# A nanobody against a phosphate-binding protein

The surface we are looking at is a set of strands with a stretch of loops beside it. The strands offer hydrophobic side chains and a lysine, while the loops offer glutamines and an arginine. This patch belongs to our target, the phosphate ABC transporter substrate-binding protein of Piscirickettsia.

The target sequence: MKHLKTYALKLAFISFAIAPCSTVWAQSYEVIVNPINQMQPLSKGALQQLFLKQRTIAGYQIKSDGNKHLFNLIPIDNQSSESYQGFYLALMGWGISQVNTYWNNKRFSGSSLIPQGLANTQQVINYVAKHQAAISYIPIEDDSSQIRALQIIQ

The starting binder, a nanobody of 120 residues: QVQLVETGGGLVQAGGSLRLSCAASGNISRFGLVGWFRQAPGKQRELVAAINSSGNTQYADSVKGRFTISRDNTKGSVYLQMNSLKPEDTAVYYCAADDGDLENLKFEYWGRGTQVTVSS

This is the structural model for those sequences.
Amino acid sequence: MKHLKTYALKLAFISFAIAPCSTVWAQSYEVIVNPINQMQPLSKGALQQLFLKQRTIAGYQIKSDGNKHLFNLIPIDNQSSESYQGFYLALMGWGISQVNTYWNNKRFSGSSLIPQGLANTQQVINYVAKHQAAISYIPIEDDSSQIRALQIIQ
Amino acid sequence: QVQLVETGGGLVQAGGSLRLSCAASGNISRFGLVGWFRQAPGKQRELVAAINSSGNTQYADSVKGRFTISRDNTKGSVYLQMNSLKPEDTAVYYCAADDGDLENLKFEYWGRGTQVTVSS
Repeated sequence: MKHLKTYALKLAFISFAIAPCSTVWAQSYEVIVNPINQMQPLSKGALQQLFLKQRTIAGYQIKSDGNKHLFNLIPIDNQSSESYQGFYLALMGWGISQVNTYWNNKRFSGSSLIPQGLANTQQVINYVAKHQAAISYIPIEDDSSQIRALQIIQ
Repeated sequence: QVQLVETGGGLVQAGGSLRLSCAASGNISRFGLVGWFRQAPGKQRELVAAINSSGNTQYADSVKGRFTISRDNTKGSVYLQMNSLKPEDTAVYYCAADDGDLENLKFEYWGRGTQVTVSS
């Protein structure tokens, strides 16, 4: 009688914003972009500003003539509650009430734009794979050829 | 001034293979973006393949599945492996490099090119 007792345990470590003098970055989420997007890594601060809709940041593809064709990144929230809360906590130290307060205040100050969001990780992957300008985040995922991981630097 | 040097061009029969190499006078791995371009007589120069500092690649549709761009950070070189060559691949092949910032929309540094000739 064979008993399979081995469970694949994938533990993701969330280690963010602690950077000693010789720091190696560790992250529990993966920022993803369309594979055509050739942009360089973003700084943590730039990523914060992008997802808070405080800054427009360009990605690009290379056209057949060699010229870069620029496009403005479109931040997409992953609205699975674990990913949504985990992302903003890891990126800026915000709990969900701070995130909600930020968007409520932005709404009341006359901004009509709120972040686009998708219900879950699979929808996020599918959307990013189809839209050259999309940028989003997923739990650490390294086995999809449909999307590209973007490195975030401090 | 940065100088890029291509090697590995030559004459090959259709169906054959060639491997092009690109080296910089410094270290090519310092560039955020490196590309291979080609120009056939009477045609505009076109992108063949590109690779960024993160290893992400892009290919022209006409070469997908036949050509592979790669980099060797230890040797500071970028390669173009060209398999299943066709007479239509006959061109001067250029290596180009760019630091990857968005203030310059074009590749900034160019090699002098190497001739690839594919005979039928």

Numbering runs sequentially along each chain, without an antibody scheme. Every structure here, and every effect on binding, comes from computation rather than measurement. Each step makes one or more swaps in the working design, the best so far, and is judged against it.

## CDR2 and CDR3

We begin with p.Gln58Met. This CDR2 glutamine rests against the target's Ile36 and Ile62 and hydrogen-bonds to the Ile62 backbone. Set against the working design, the variant is predicted to be a far weaker binder. No reliable pose emerges. Methionine could suit the isoleucines, but it probably cannot replace that hydrogen bond. Gln58 stays.

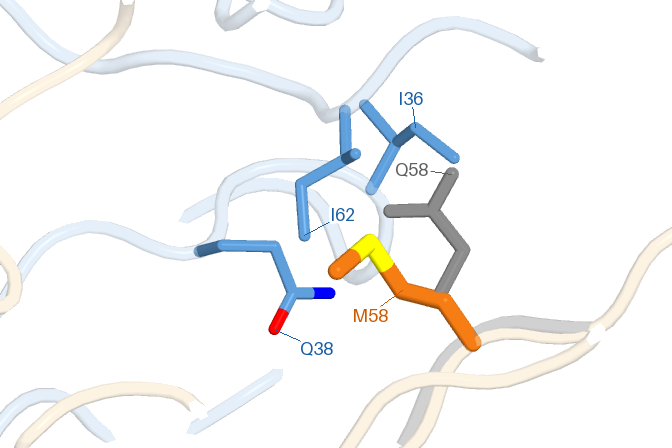
The p.Gln58Met variant laid onto the earlier pose by target Ile36, Gln38 and Ile62, with the old side chain gray, the new one orange and target residues blue. In every panel, a dashed line is a polar contact in that particular model; some don't hold up in repeat predictions, and the text doesn't count them.

Next comes p.Asn56Asp + p.Lys106Gln. Asn56 hydrogen-bonds to the target's Gln38 and Pro35 backbone and leans on its Arg148; Lys106, in CDR3, lies against target Asn67. Should the pair be adopted, we expect the target to be held far more weakly. The binder finds no convincing placement, and we drop both swaps. Aspartate lacks asparagine's hydrogen-bond donor, which may matter, though either swap could be responsible.

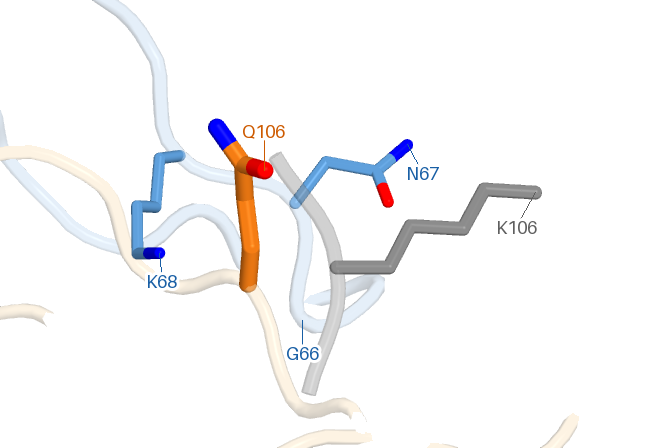
The p.Lys106Gln swap laid onto the earlier pose, with target Gly66, Asn67 and Lys68.

Now take p.Ala50Val, at a CDR2 alanine that just grazes target Ile62. Edited this way, the binder is predicted to bind more strongly. Valine brushes the target's Gln38 as well as Ile62, while binder Leu102 loses its packing on target Leu70. A little more hydrophobic bulk may fill spare room, though such light contacts explain little. Val50 joins the working design.

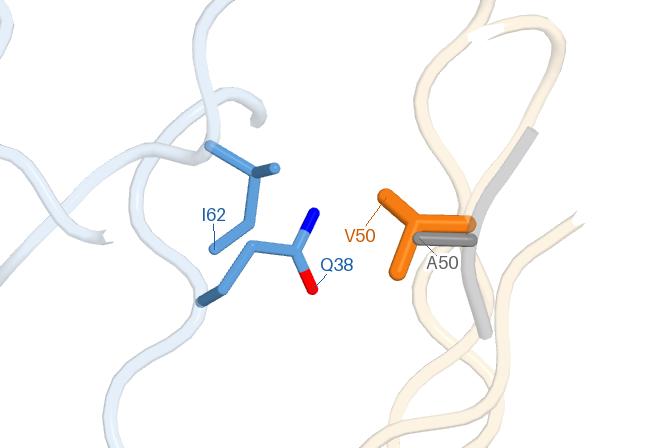
The p.Ala50Val swap beside target Gln38 and Ile62.

In CDR3, p.Asn104Gln lengthens a residue whose backbone hydrogen-bonds to target Lys68. The variant should, by computation, bind less tightly than the working design. The backbone bond survives, but binder Asn56 loses its bond to the target's Pro35 backbone. That suggests a shift in seating, with no clear local cause. We set it aside.

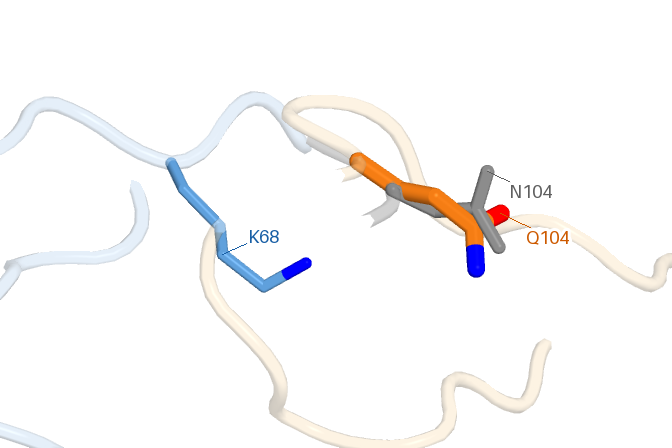
The p.Asn104Gln swap near target Lys68.

Nearby, p.Leu102Arg replaces a leucine resting on target Tyr60. In the model, this swap seems strongly unfavorable to binding. There is no dependable pose. Arginine brings charge to a hydrophobic spot close to the target's Lys68, a plausible mismatch, and we keep leucine.

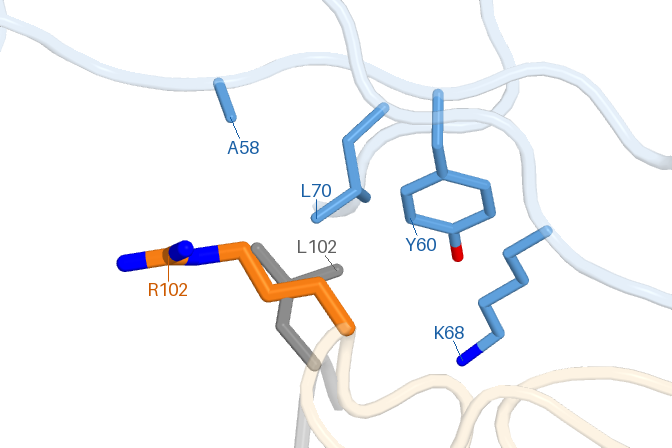
The p.Leu102Arg swap with target Ala58, Tyr60, Lys68 and Leu70.

The following step is p.Asp101Ser + p.Asn104Gln. Both old residues hydrogen-bond to target Lys68 through their backbones. With the pair in place, predicted binding is stronger than for the working design. Both bonds persist, so contacts do not explain the gain. Since Gln104 alone fared worse, Ser101 makes the difference in this pairing, perhaps by changing how the loop settles. Both swaps go forward.

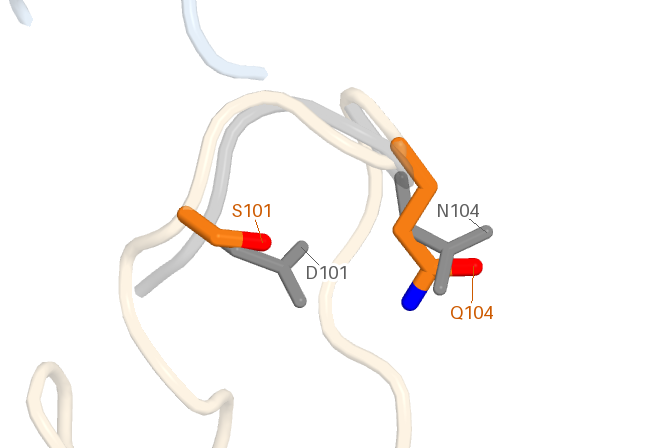
The p.Asp101Ser + p.Asn104Gln swaps, with no target residue near enough to be drawn.

## Around the target's Gln40, Tyr60 and Lys68

Consider p.Gly32Thr + p.Asp98Tyr. Gly32, in CDR1, skims target Gln40, and Asp98, in CDR3, forms a salt bridge with target Lys68. Against the working design, this variant is a much weaker predicted binder. Its placement is uncertain, and we discard it. Tyrosine cannot supply the bridge's negative charge, though crowding by threonine could also contribute.

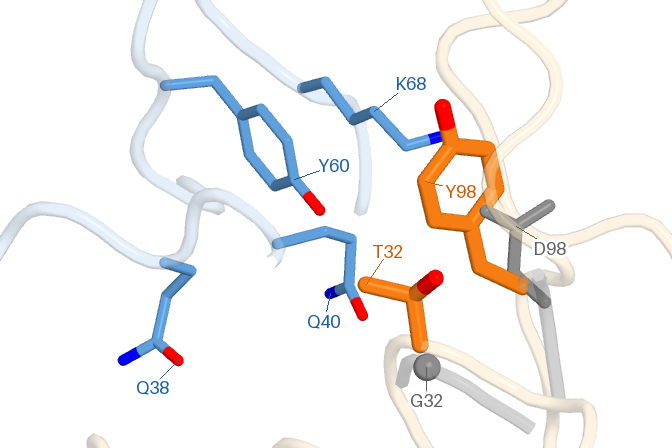
The p.Gly32Thr + p.Asp98Tyr variant laid onto the earlier pose, with target Gln38, Gln40, Tyr60 and Lys68.

Then we have p.Leu33Phe + p.Leu102Arg. These leucines, from CDR1 and CDR3, both now lie against target Tyr60. Should we adopt the pair, the modelled hold on the target becomes far weaker. No credible pose forms, and both leucines stay. Arg102 was already damaging alone, so this tells us little about phenylalanine.

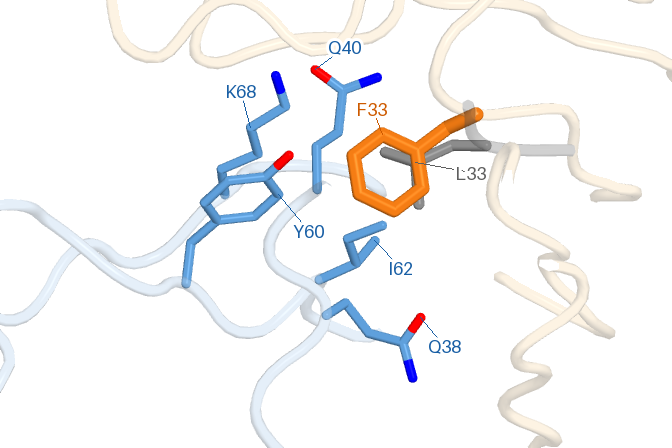
The p.Leu33Phe swap from this pair, with target Gln38, Gln40, Tyr60, Ile62 and Lys68.

Here is p.Leu33Phe by itself, replacing that same CDR1 leucine on target Tyr60. So edited, the binder is expected to bind much less strongly. Again the pose is unresolved. An aromatic ring beside tyrosine sounds attractive, but the space may be too tight for it. We retain Leu33.

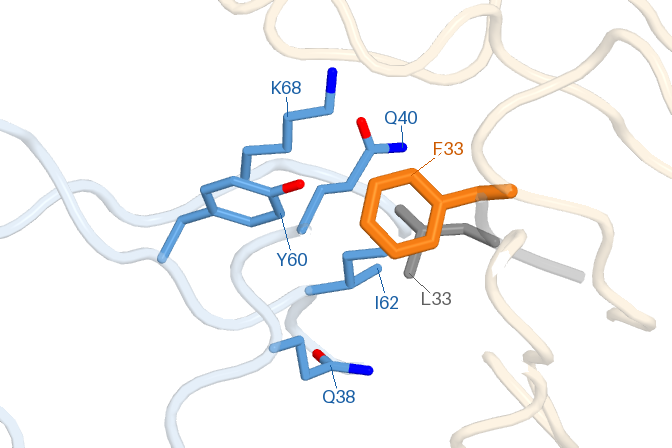
The lone p.Leu33Phe swap among target Gln38, Gln40, Tyr60, Ile62 and Lys68.

## The target's loops and the strand beside them

Back in CDR2, we try p.Asn52Lys + p.Thr57Ala. Asn52 now hydrogen-bonds to target Gln38, which Thr57 only brushes. The variant is predicted to bind far less tightly than the working design. It yields no trustworthy pose and is dropped. Lysine loses the compact amide and brings positive charge near target Arg148, a possible cause we cannot separate from the alanine.

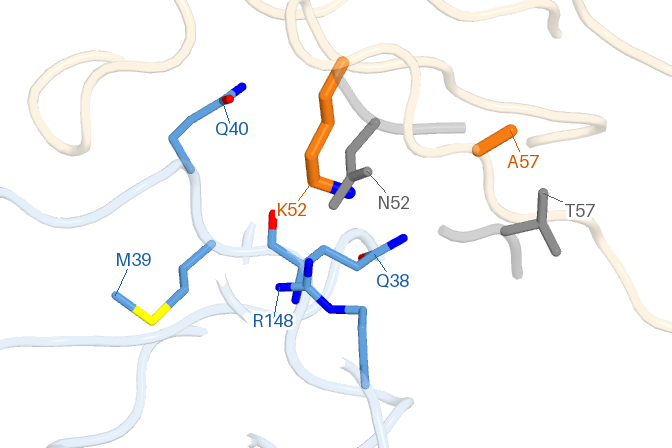
The p.Asn52Lys + p.Thr57Ala swaps with target Gln38, Met39, Gln40 and Arg148.

With p.Lys106Tyr we change a CDR3 residue now in only glancing contact with target Asn67 and Lys68. The computed effect on binding appears highly unfavorable. The model cannot place the binder with confidence. Those faint contacts do not explain why; lysine may help shape the loop, and it stays.

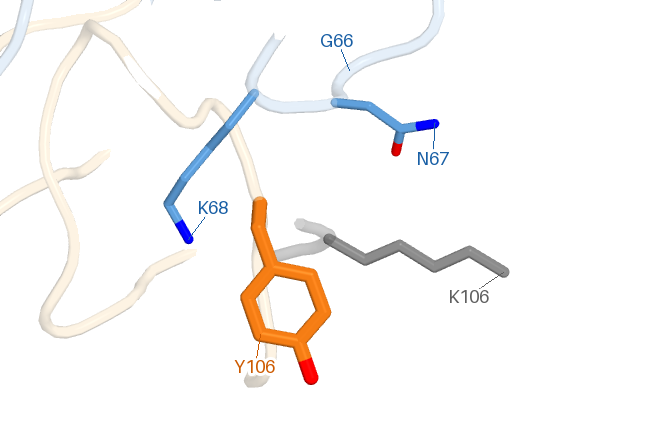
The p.Lys106Tyr variant laid onto the earlier pose, by target Gly66, Asn67 and Lys68.

We turn to p.Gly32Ala + p.Ser54Asp. Gly32 skims target Gln40, while Ser54, in CDR2, lightly touches target Arg148 and Gln151. With these in place, modelled binding is stronger than for the working design.

Asp54 makes a salt bridge with Arg148, and Ala32 still only skims Gln40. Binder Asn52 gains hydrogen bonds to target Gln40 and the Gln38 backbone, and binder Gln58 packs on target Ile62 as Val50 eases away. Charge pairing is the likeliest explanation, although neither swap is tested alone. We carry both forward.

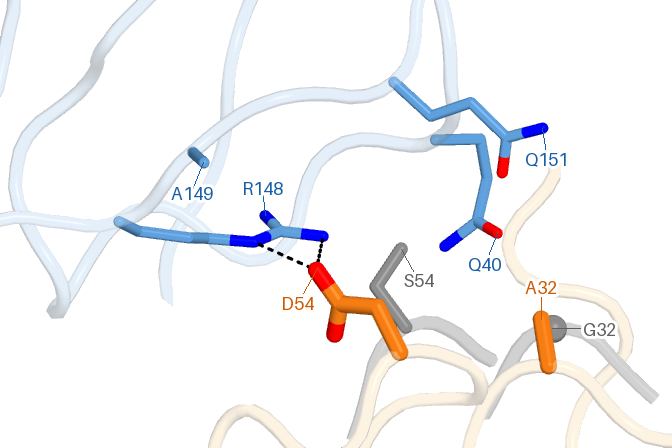
The p.Gly32Ala + p.Ser54Asp swaps with target Gln40, Arg148, Ala149 and Gln151.

Now p.Leu33Pro + p.Asp98Arg replaces the leucine on target Tyr60 and the aspartate paired with target Lys68. Compared with the working design, the variant is computed to be a far weaker binder. No settled pose appears, and we keep neither swap. Proline may distort the backbone, and arginine turns attraction to the lysine into likely repulsion; either could suffice.

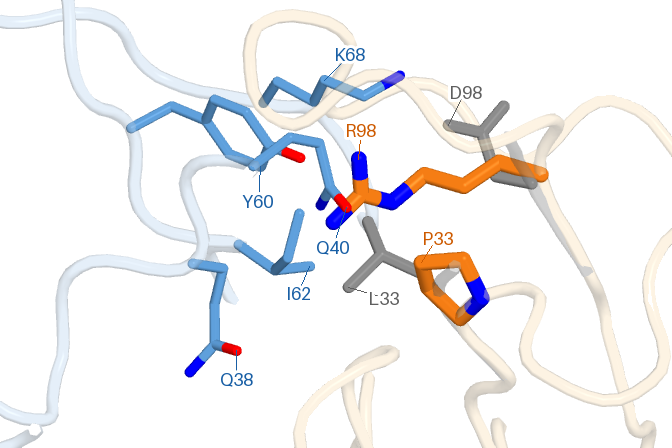
The p.Leu33Pro + p.Asp98Arg variant laid onto the earlier pose, with target Gln38, Gln40, Tyr60, Ile62 and Lys68.

The swap p.Asn52Thr alters the residue hydrogen-bonding to target Gln40 and to both backbone and side chain of Gln38. Should it be adopted, the target is expected to be held more weakly.

Threonine merely packs against Gln38. Binder Asn56 loses its bond to Gln38 too, and binder Gln58 trades its hold on target Ile36 and the Ile62 backbone for Gln38 and the Pro35 backbone. Asparagine's amide, both donor and acceptor, seems to organize this network, so it stays.

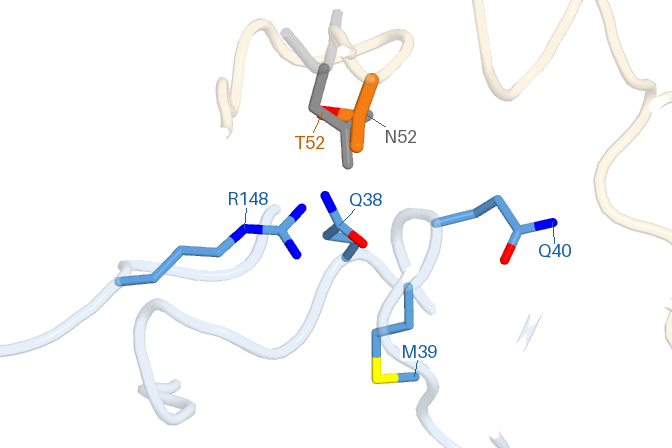
The p.Asn52Thr swap beside target Gln38, Met39, Gln40 and Arg148.

Next, p.Lys106His replaces the lysine that grazes target Gly66, Asn67 and Lys68. With this edit, the binder is predicted to bind far less strongly. The pose is again unreliable, and lysine remains. Every replacement tried here gives up the long, charged side chain, but the contacts do not reveal why that might matter.

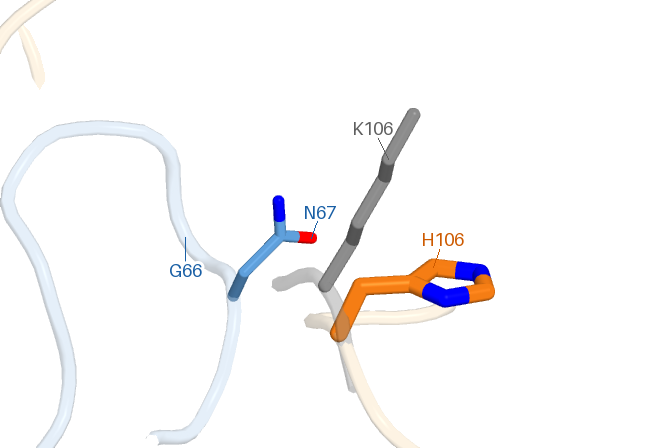
The p.Lys106His swap near target Gly66 and Asn67.

## Across the target's Gln38 and Ile62

In p.Asn52Arg + p.Phe107Val, we change the asparagine bonded to target Gln38 and Gln40, and the CDR3 phenylalanine resting on target Ile62. The prediction is that this variant should bind much less tightly than the working design.

Arg52 presses against the target's Gln38 and Arg148, bringing like charges together. Val107 still meets Ile62 and adds a backbone bond to target Gly66. However, framework Leu47 loses target Ile62 and its backbone bond to Ser64, and binder Leu33 leaves target Tyr60. Lost hydrogen bonds and repulsion are plausible causes, but valine may share the blame. Neither swap is kept.

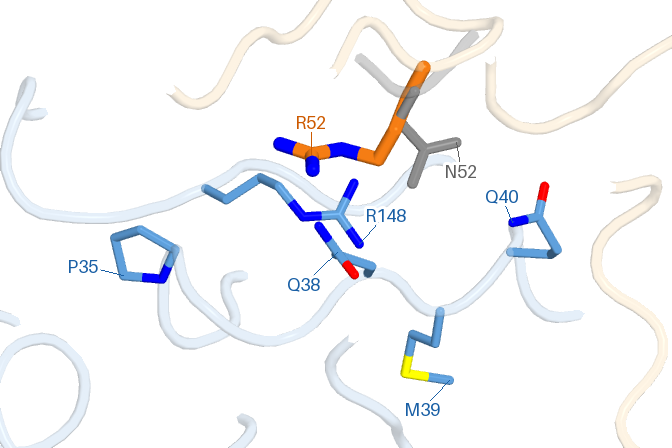
The p.Asn52Arg swap with target Pro35, Gln38, Met39, Gln40 and Arg148.

Take p.Val50Gln + p.Asp99His, where Val50 lightly touches target Ile62 and Asp99, in CDR3, skims target Gln40. In the working design, the pair seems, by computation, very unfavorable to binding.

Gln50 hydrogen-bonds to target Gln38 and packs against it and Ile62, while His99 makes no lasting contact. Meanwhile binder Asn52 loses its bonds to Gln40 and the Gln38 backbone, and binder Gln58 its packing on Ile62. The longer glutamine may displace better interactions, though histidine's part is unknown. We leave both behind.

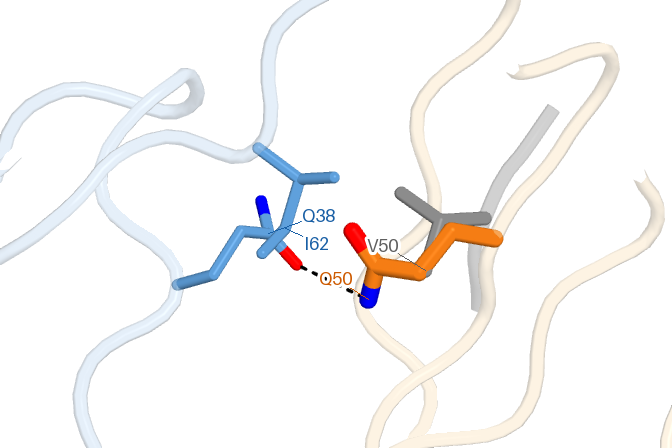
The p.Val50Gln swap beside target Gln38 and Ile62.

Now consider p.Leu33Glu + p.Asn56Asp. Leu33 sits on target Tyr60, and Asn56 engages the target's Pro35 backbone, Gln38 and Arg148. With both in place, expected binding is far weaker than for the working design.

The binder shifts. Glu33 packs on target Gln40 and forms a salt bridge with Lys68, while Asp56 only brushes target Pro41 and Gln151. Binder Leu47 lets go of target Ser64, and binder Asn52 of the Gln38 backbone. A new salt bridge apparently cannot repay so much disruption, whichever swap drives it, and we decline both.

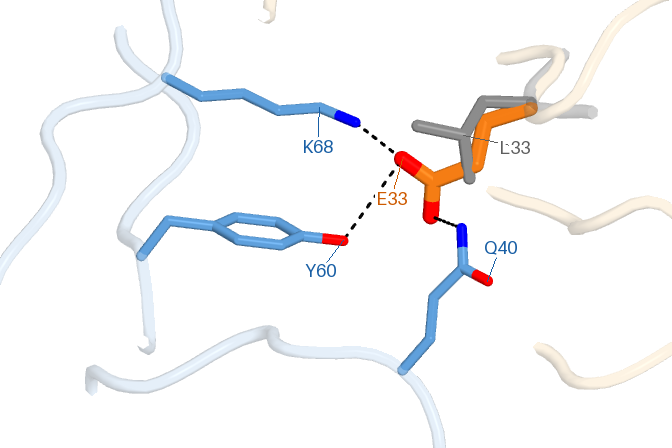
The p.Leu33Glu swap, with the old binder laid onto the new pose, by target Gln40, Tyr60 and Lys68.

## The whole interface

The best design overall carries p.Gly32Ala + p.Ala50Val + p.Ser54Asp + p.Asp101Ser + p.Asn104Gln. It is predicted to bind far better than the starting nanobody, with a confidently modelled interface.

Its sequence: QVQLVETGGGLVQAGGSLRLSCAASGNISRFALVGWFRQAPGKQRELVAVINSDGNTQYADSVKGRFTISRDNTKGSVYLQMNSLKPEDTAVYYCAADDGSLEQLKFEYWGRGTQVTVSS

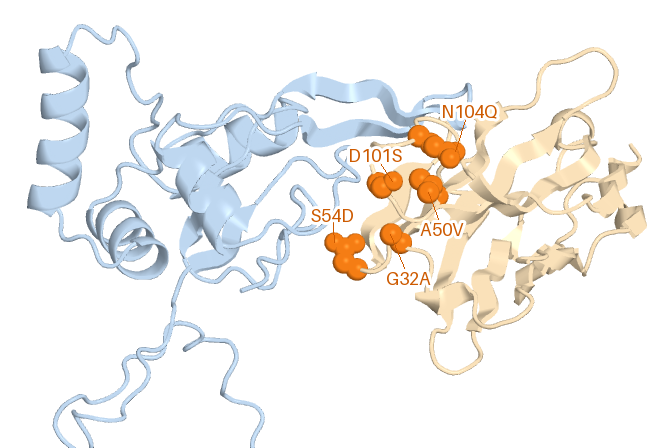
The whole final complex, with the target pale blue, the binder pale orange and side chains that differ from the start as orange spheres.

So what does this target want? On its strands, the predictions favor well-fitted hydrophobic side chains: binder Leu33 and Leu102 on target Tyr60, and binder Leu47 and Phe107 on target Ile62, with a modest valine nearby at binder position 50. Backbone bonds tie binder Leu47 to target Ser64, and binder Ser101, Gln104 and Leu105 to target Lys68.

Toward its loops, the predictions favor neutral amides: binder Asn52 for target Gln38 and Gln40, Asn56 for target Pro35 and Gln38, and Gln58 for target Ile36 and the adjoining Ile62 backbone. They also favor acidic partners for the target's positive charges, Asp54 for Arg148 and Asp98 for Lys68, although those rest on paired swaps.

The predictions argue against positive charge at binder positions 52, 98 and 102, against replacing Leu33 or Lys106, and against gaining a new contact at the expense of the established hydrogen-bond network.